# Shaping a nanobody against a SUI1 domain-containing protein

The target is a SUI1 domain-containing protein from Oxymonadida: MSTNIPGITQVDPFKSEIEETAAGADGLIHLRVQNRVGKKKVTTITGFNDMVNFDAVLKRLQKDFNCGGSIVDDKEFGRVLRVNGDFRDQLKKFLVDNGMVHENQIKIHVG

The starting nanobody, numbered sequentially along its chain: QVQLVESGGGLVQPGRSLRLSCAASGYISSYSRLAWYRQAPGKQRELVASITNELLIKYADSVKGRFTISRDNGKNTVYLQMNSLKPEDTAVYYCNVFGTDYWGQGTQVTVSS

Computed backbone of the complex, before any changes:
């Protein structure tokens, strides 16, 4: 019958700018690869905000990529997800396909 | 146009549980963020929990560890499992597609002896 009557509050809950993603303050997710001993590689994901369920993401990545990984806290980058291997392209696809970020919010670092 | 219908509210004693459901009609993208808000008498509406998918979930500090939000895209439904209810949880609970004007009518939750 009747809908909600929102006129009681002075808060405007409806903004056209509201498309919250997993990207934090700088608006970008950064994918970097670091070389390890023996030509092994580690991919790191930085730039996530507090909406991200880090344990769930790590568990899903380990399953989907059949890899190890970890979550570390960094003074500069905050909570960082790490996966063993070079998964930059697969991570980009994972993040976009799961609605975590838009493609233009991902920066893949070559070096 | 999306319509949202909340259900599952009621009167319960402190320490008990309730499960709220919000059924949606119309199209809701699997990437849309769905939220539960609540409004207690004399207070502003506040975010309780939100979910895009299991990877993107947020809770208000006051409900962490007690409430669990979940989503079933096949049923076009979002749920709020509320455990260890306290009198402070008494409010009308609303379902919302985050960032839009799509709200349900609300369901009353009353936690009282």
């Amino acid at each position: 019958m009747s809908t909600n009557i929102p006129g009681i509050t002075q808060v405007d809950p409806f903004k056209s700018e509201i498309e919250e993603t997993a990207a934090g303050a700088d608006g970008l997710i950064h994918l970097r690869v670091q070389n390890r001993v023996g030509k092994k590689k580690v991919t790191t994901i930085t730039g996530f905000n507090d909406m991200v369920n880090f344990d769930a993401v790590l568990k899903r990545l380990q399953k989907d990529f059949n890899c190890g990984g970890s979550i570390v806290d960094d003074k500069e980058f905050g909570r960082v997800l790490r996966v063993n291997g070079d998964f930059r392209d697969q991570l980009k696809k994972f993040l976009v396909d799961n609605g975590m970020v838009h493609e233009n919010q991902i920066k893949i670092h070559v070096g | 146009q999306v319509q949202l219908v909340e259900s599952g509210g009621g009167l319960v004693q402190p320490g008990r549980s309730l499960r709220l459901s919000c059924a949606a009609s119309g199209y809701i993208s699997s990437y849309s963020r769905l939220a539960w808000y609540r409004q207690a008498p004399g207070k502003q509406r506040e975010l309780v929990a939100s979910i895009t998918n299991e990877l993107l979930i947020k809770y208000a500090d006051s409900v962490k560890g007690r409430f669990t939000i979940s989503r079933d895209n096949g049923k076009n439904t979002v749920y709020l499992q509320m455990n260890s209810l306290k009198p402070e949880d008494t409010a009308v609970y609303y379902c919302n597609v985050f960032g839009t004007d799509y709200w349900g009518q609300g369901t009353q939750v009353t936690v009282s002896s």

Every structure and binding outcome here is a computed prediction rather than a measurement.

## The CDR2 loop and its neighbors

Modelling the first mutant, N53D/I57V/D101N, against the target places it below the starting design, which remains our reference. In the reference, binder N53 hydrogen-bonds to the backbone of target N98, and binder I57 pairs backbone to backbone with target M51. Binder D101 has no steady contact. The mutant cannot be placed reliably, so the responsible change is unclear.

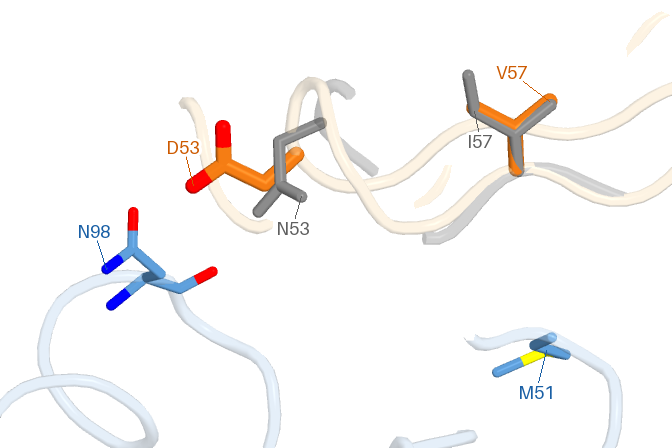
I57V and N53D on the earlier pose, with old side chains in gray, new ones in orange, and target M51 and N98 in blue. Here and below, any dashes link polar atoms that lie close in one sampled model; only those that persist from model to model count as bonds in the text.

Relative to the reference, R33I/L55N/L56P/D101K is predicted to bind worse, and no dependable pose emerges. Binder R33 normally forms a salt bridge with target E20, while the two leucines cover a largely nonpolar patch including target M51, V52, V57 and M100. Isoleucine lacks the charge, asparagine is polar and proline constrains the backbone, so several causes are plausible.

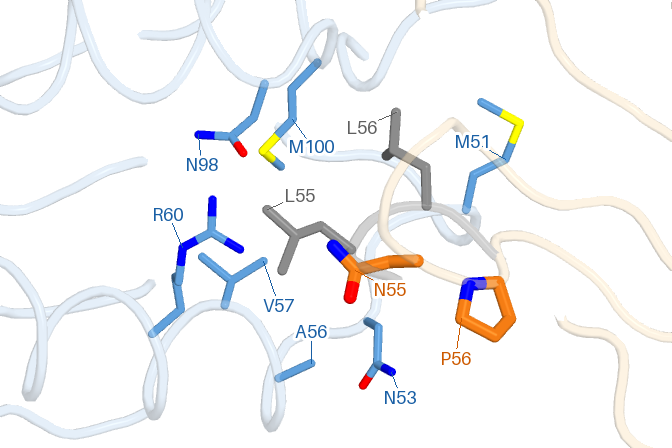
L55N and L56P on the earlier pose, near target M51, N53, V57 and M100.

The predicted effect of Y31N/T52V/N53E/E54D is to improve binding, and this mutant becomes the reference. In a shifted pose, binder E53 gains a salt bridge with target R60, while binder D54 keeps its predecessor's bridge to that arginine. Binder N31 and V52 settle against target N98 and G99, respectively, and binder R33 trades its salt bridge with target E20 for a bond to that residue's backbone. A second acid beside the arginine may help, though no change is isolated.

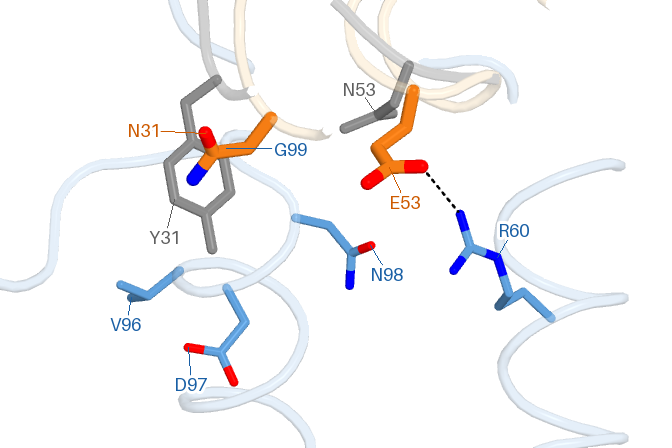
Y31N and N53E with target R60, D97, N98 and G99.

Swapping in N31I/L55Y/L56T/I57L is expected to leave a much weaker binder, with no convincing placement. In the reference, binder L55 nestles among target A56, V57, F94 and M100, and binder L56 lies against target A22, M51 and V52. Tyrosine may be too bulky for the first site and threonine too small and polar for the second.

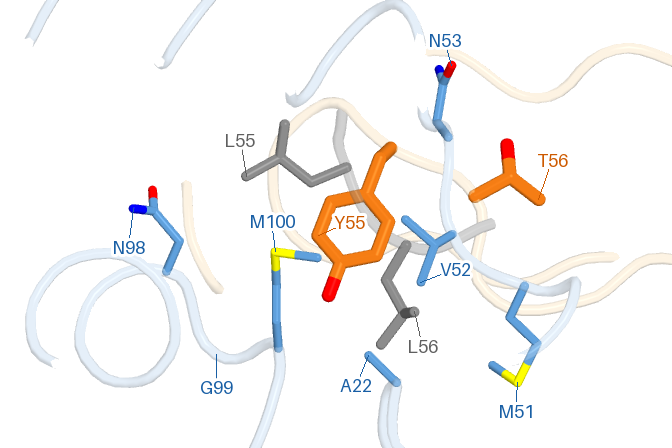
L55Y and L56T on the earlier pose, near target A22, M51, V52 and M100.

## Across the three binding loops

In this binder, S32G/V52I/K58I/G99W greatly boosts predicted binding, and all four changes carry forward. Binder position 99 had no steady contact, but its tryptophan now rests against target E20, T21 and H102 and hydrogen-bonds to the backbone of target G99. Binder I52 spreads across target N98, G99 and M100. Binder I58 gives up lysine's salt bridge with target E20 but still lies against it, and the shifted pose brings framework residues Y37 and L47 onto that glutamate too. The tryptophan's broad surface is a tempting explanation, but it does not arrive alone.

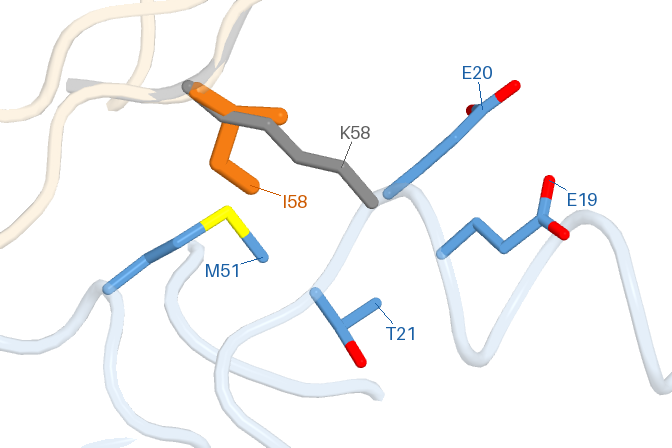
K58I with target E19, E20, T21 and M51, the old binder overlaid on the new pose.

Modelling puts G32Q/I52M/D54F/L56I far below the new reference, without a reliable pose. Binder G32 only grazes target N98, while binder D54 makes a backbone hydrogen bond with target N53 and touches target A56. Larger side chains there, or altered shapes at binder positions 52 and 56, may spoil the fit.

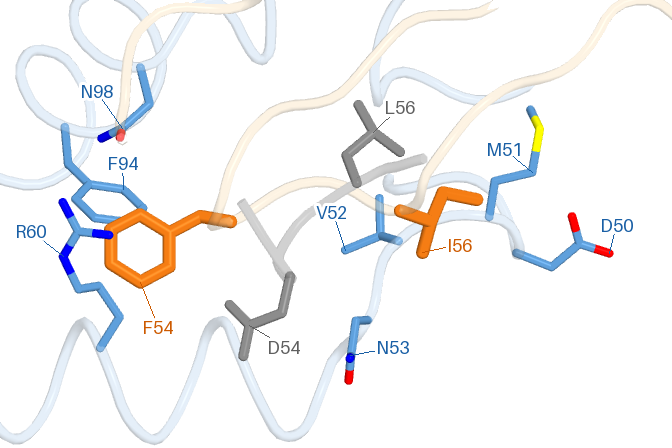
D54F and L56I on the earlier pose, near target M51, V52, N53 and R60.

Compared with the reference, G32Y/D54R/W99R is expected to bind far worse. Its placement is uncertain, but arginine seems a poor substitute for the ring that lies against target T21 and H102. The other new arginine puts positive charge where earlier designs paired an acid with target R60.

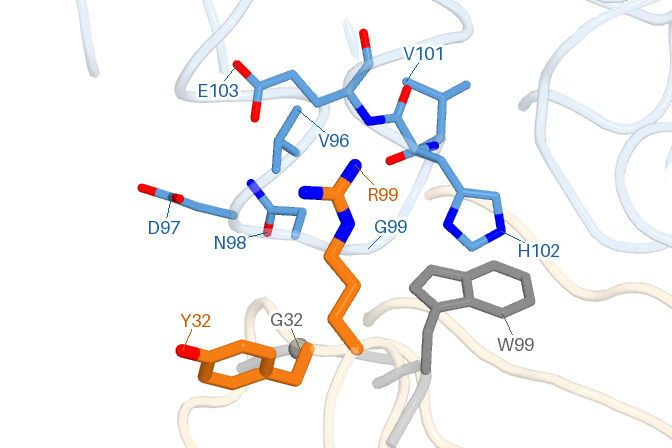
W99R and G32Y on the earlier pose, near target D97, N98, G99 and H102.

## The nonpolar side chains of CDR2

What L55N/L56W does to predicted binding is reduce it sharply, leaving no trustworthy pose. Only the two leucines change here, so at least one of them matters. Asparagine probably suits target A56 and V57 poorly, and tryptophan may crowd target A22, M51 and V52.

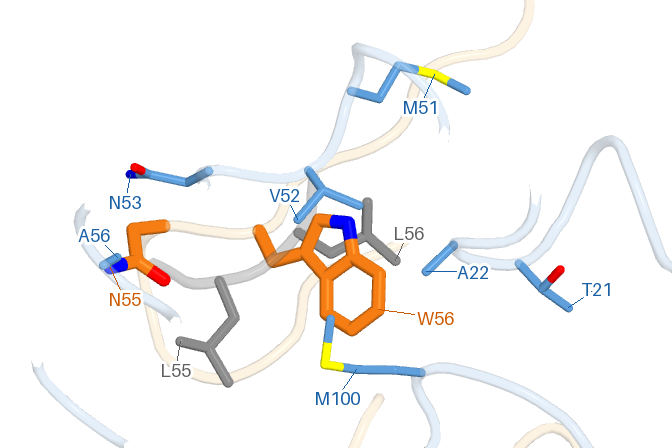
L55N and L56W on the earlier pose, near target A22, M51, V52 and A56.

Introducing I52T/I57R is predicted to make a far weaker binder, whose position cannot be settled. Threonine offers less nonpolar surface than binder I52 presents to target N98, G99 and M100. Binder I57 merely brushes target M51, so its contacts say little about arginine's effect.

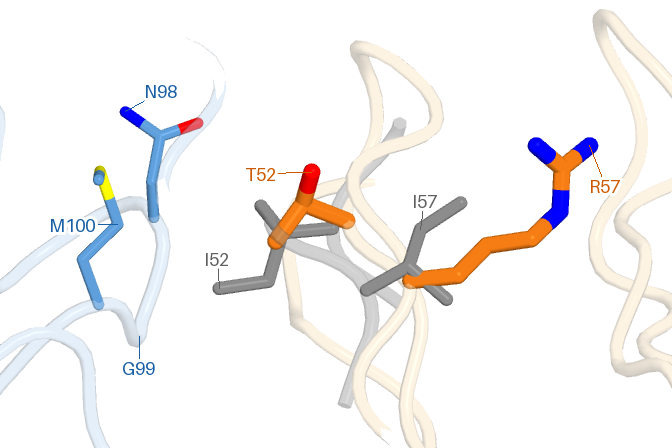
I52T and I57R on the earlier pose, near target N98, G99 and M100.

In this nanobody, I52Y/L56W/I58V/F98Y greatly reduces modelled binding and yields no dependable pose. Large rings replace the aliphatic side chains facing target M100 and M51, which suggests crowding. Valine also shortens binder I58, which touches target E20, T21 and M51.

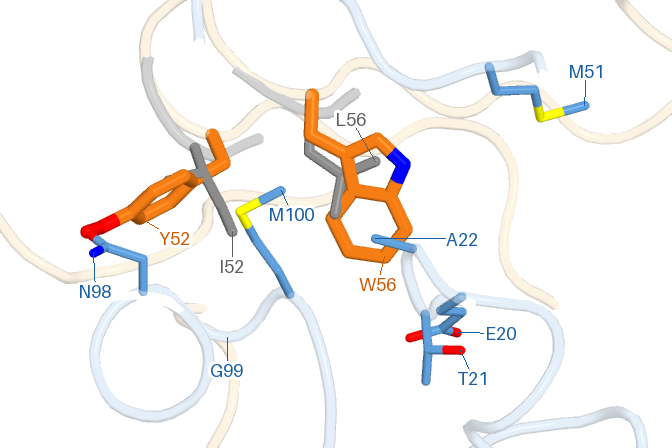
L56W and I52Y with target A22, M51, N98 and M100.

The prediction for I58L/T100S places it above the reference, which it replaces. Binder L58 meets the same target residues as isoleucine did, and binder position 100 has no steady contact before or after. Binder Y37 adds packing against target E20, while binder D54 loses touch with target A56. These small differences do not clearly explain the gain.

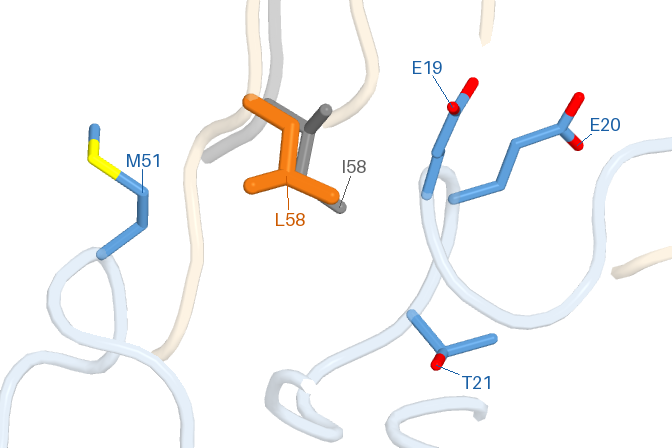
I58L with target E19, E20, T21 and M51.

Against this reference, D54W/I57W is predicted to bind much worse, and the model finds no secure placement. Binder D54 holds target N53 through a backbone hydrogen bond, and binder I57 hardly reaches target M51. Two bulky rings flanking the leucine pair may disturb the loop's shape.

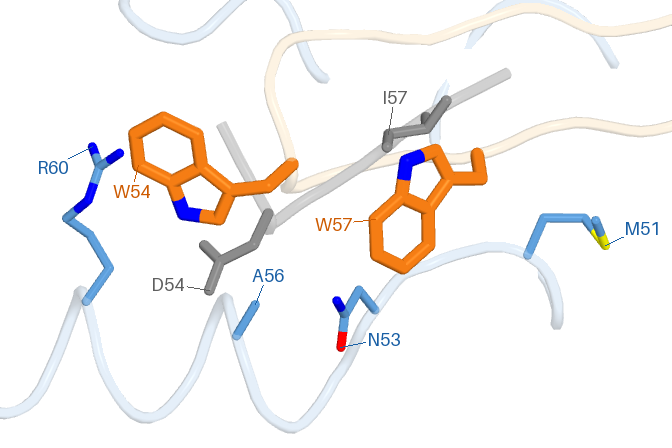
D54W and I57W with target M51, N53, A56 and R60.

The computed effect of L34M/I52V/L58I is to improve binding, making this the reference. Binder M34 has no steady target contact, V52 keeps target N98 and M100, and I58 keeps leucine's partners. Elsewhere, binder L55 and L56 both reach target M100, and binder W99 gains a hydrogen bond to target E20. The smaller valine may let its neighbors settle closer. Since both directions of the swap at binder position 58 appear in improved mutants, neither residue is clearly preferable.

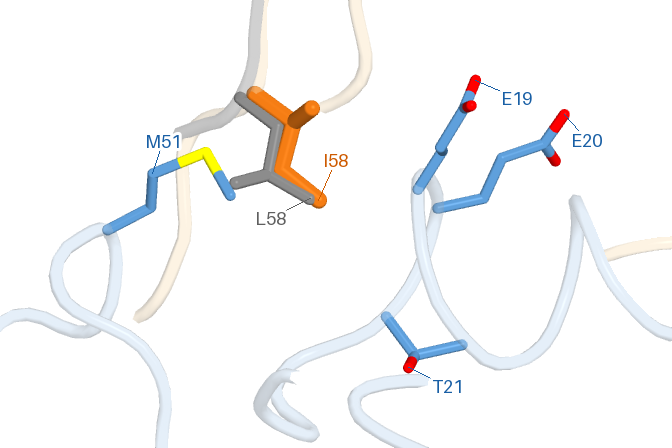
L58I with target E19, E20, T21 and M51.

## CDR1 and the edge facing target R60

Swapping in S30W/E53D/D101G is expected to weaken the binder greatly. Binder D53 keeps the salt bridge with target R60, W30 makes no steady contact, and G101 only skims target T3 and I5. The pose shifts, however, and target E20 loses its salt bridge with binder R33 and its contacts with binder Y37. That indirect loss may explain the drop.

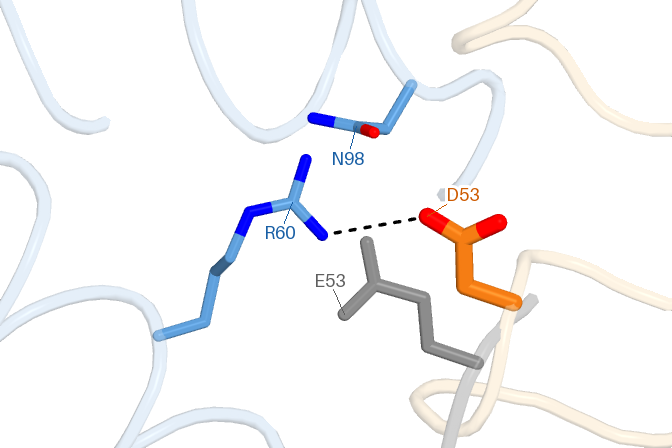
E53D with target R60 and N98.

In this binder, S30T/G32R/D54T/L55Q cuts predicted binding steeply, with no reliable pose. Glutamine puts a polar amide where binder L55 meets target A56, V57 and M100. Arginine may also fit poorly where binder G32 sits near target N98.

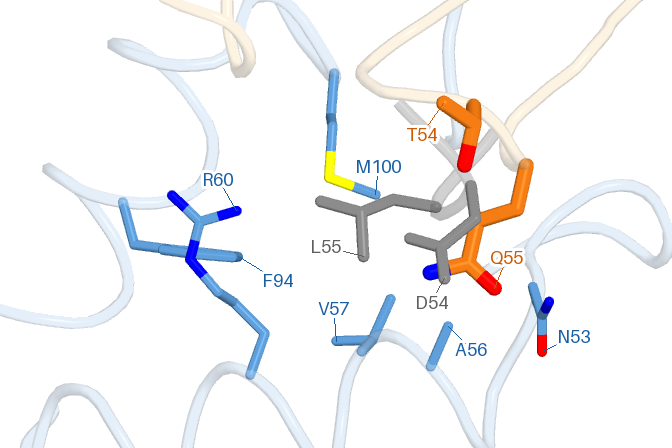
L55Q and D54T on the earlier pose, near target N53, A56, V57 and M100.

Modelling ranks G32Q/E53L/D54M/L56D far below the reference. The nanobody adopts a different pose, with its Q32 hydrogen-bonding to the backbones of target E20 and G99. Binder positions 53, 54 and 56 lose all steady contact, including the bridge to target R60. Removing an acid beside an arginine while adding one at a nonpolar patch plausibly mismatches both sites.

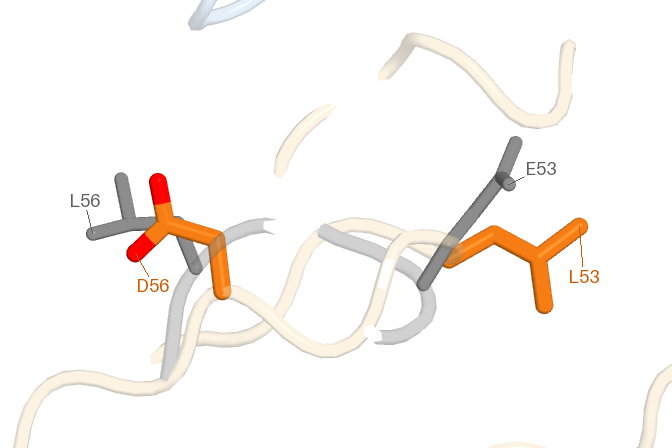
L56D and E53L, the old binder overlaid on the new pose, with no target residue close enough to draw.

Relative to the reference, G32Y/E53R/W99D is expected to bind far worse. Binder R53 sits near target R60, replacing a salt bridge with likely repulsion. Binder D99 keeps none of the tryptophan's contacts, and the shifted pose breaks the bonds from binder R33 and Y37 to target E20.

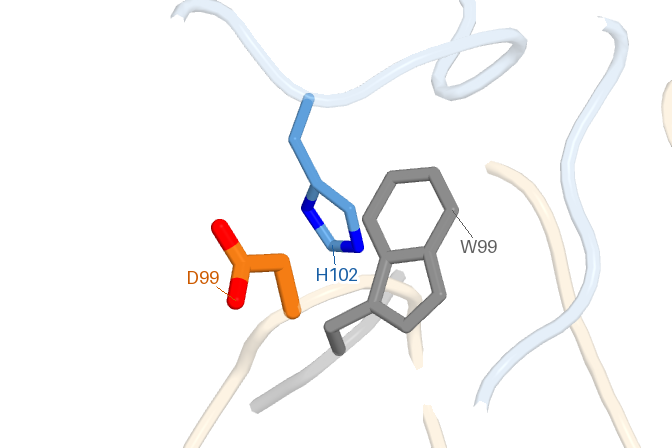
W99D with target H102, the old binder overlaid on the new pose.

What E53Q/L56M/I57S/F98Y does to predicted binding is lower it greatly. Binder Q53 hydrogen-bonds to target R60 but cannot form a salt bridge. Binder M56 loses target V52 and M100, and binder Y98 leaves target G99. As the pose shifts, binder D54 picks up a bridge to target R60, but binder R33 loses its links to target E20, N98 and G99. The new contacts apparently do not compensate.

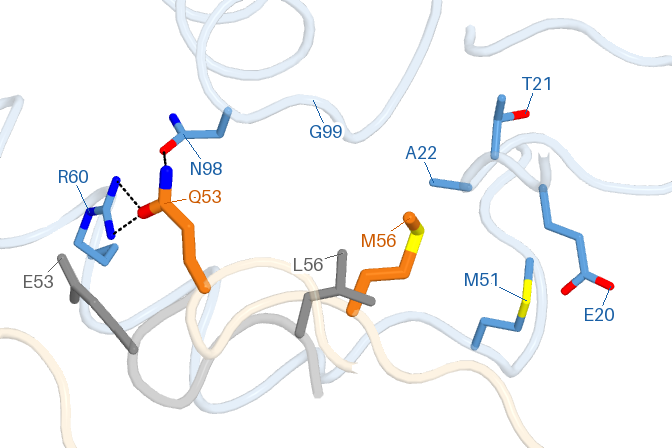
L56M and E53Q with target T21, A22, M51, R60 and N98.

## The interface as a whole

The best design is the reference established by L34M/I52V/L58I, and it is predicted to bind far better than the start. Altogether it carries Y31N, S32G, L34M, T52V, N53E, E54D, K58I, G99W and T100S.

Its sequence: QVQLVESGGGLVQPGRSLRLSCAASGYISSNGRMAWYRQAPGKQRELVASIVEDLLIIYADSVKGRFTISRDNGKNTVYLQMNSLKPEDTAVYYCNVFWSDYWGQGTQVTVSS

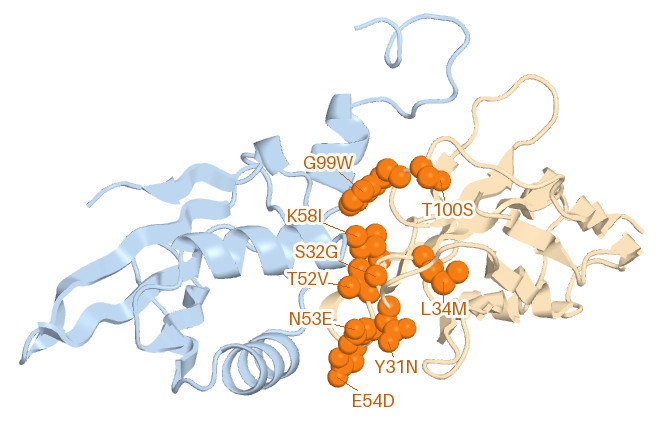
The final complex, with the target in pale blue, the binder in pale orange, and side chains that differ from the start as orange spheres.

The predictions favor a CDR2 built around medium-sized aliphatic side chains. Binder L55 and L56 cover target A22, M51, V52, A56, V57 and M100, with L55 also pairing its backbone with target N53. Valine or isoleucine suits binder position 52, and isoleucine or leucine suits position 58. Alongside them, the favored designs have glutamate at position 53 to meet target R60, and aspartate at 54.

Outside CDR2, the models favor tryptophan at binder position 99, spread over target T21, G99, V101 and H102, with binder F98 beside it. They also favor surrounding target E20 with a salt bridge from binder R33, hydrogen bonds from Y37 and W99, and packing from L47 and I58.

The predictions argue against polar or bulky replacements for the leucine pair, large rings elsewhere in CDR2, positive charge facing target R60, large side chains at binder position 32, and charged replacements for binder W99. Because every mutant combines changes, these preferences are inferred from patterns across mutants rather than from isolated substitutions.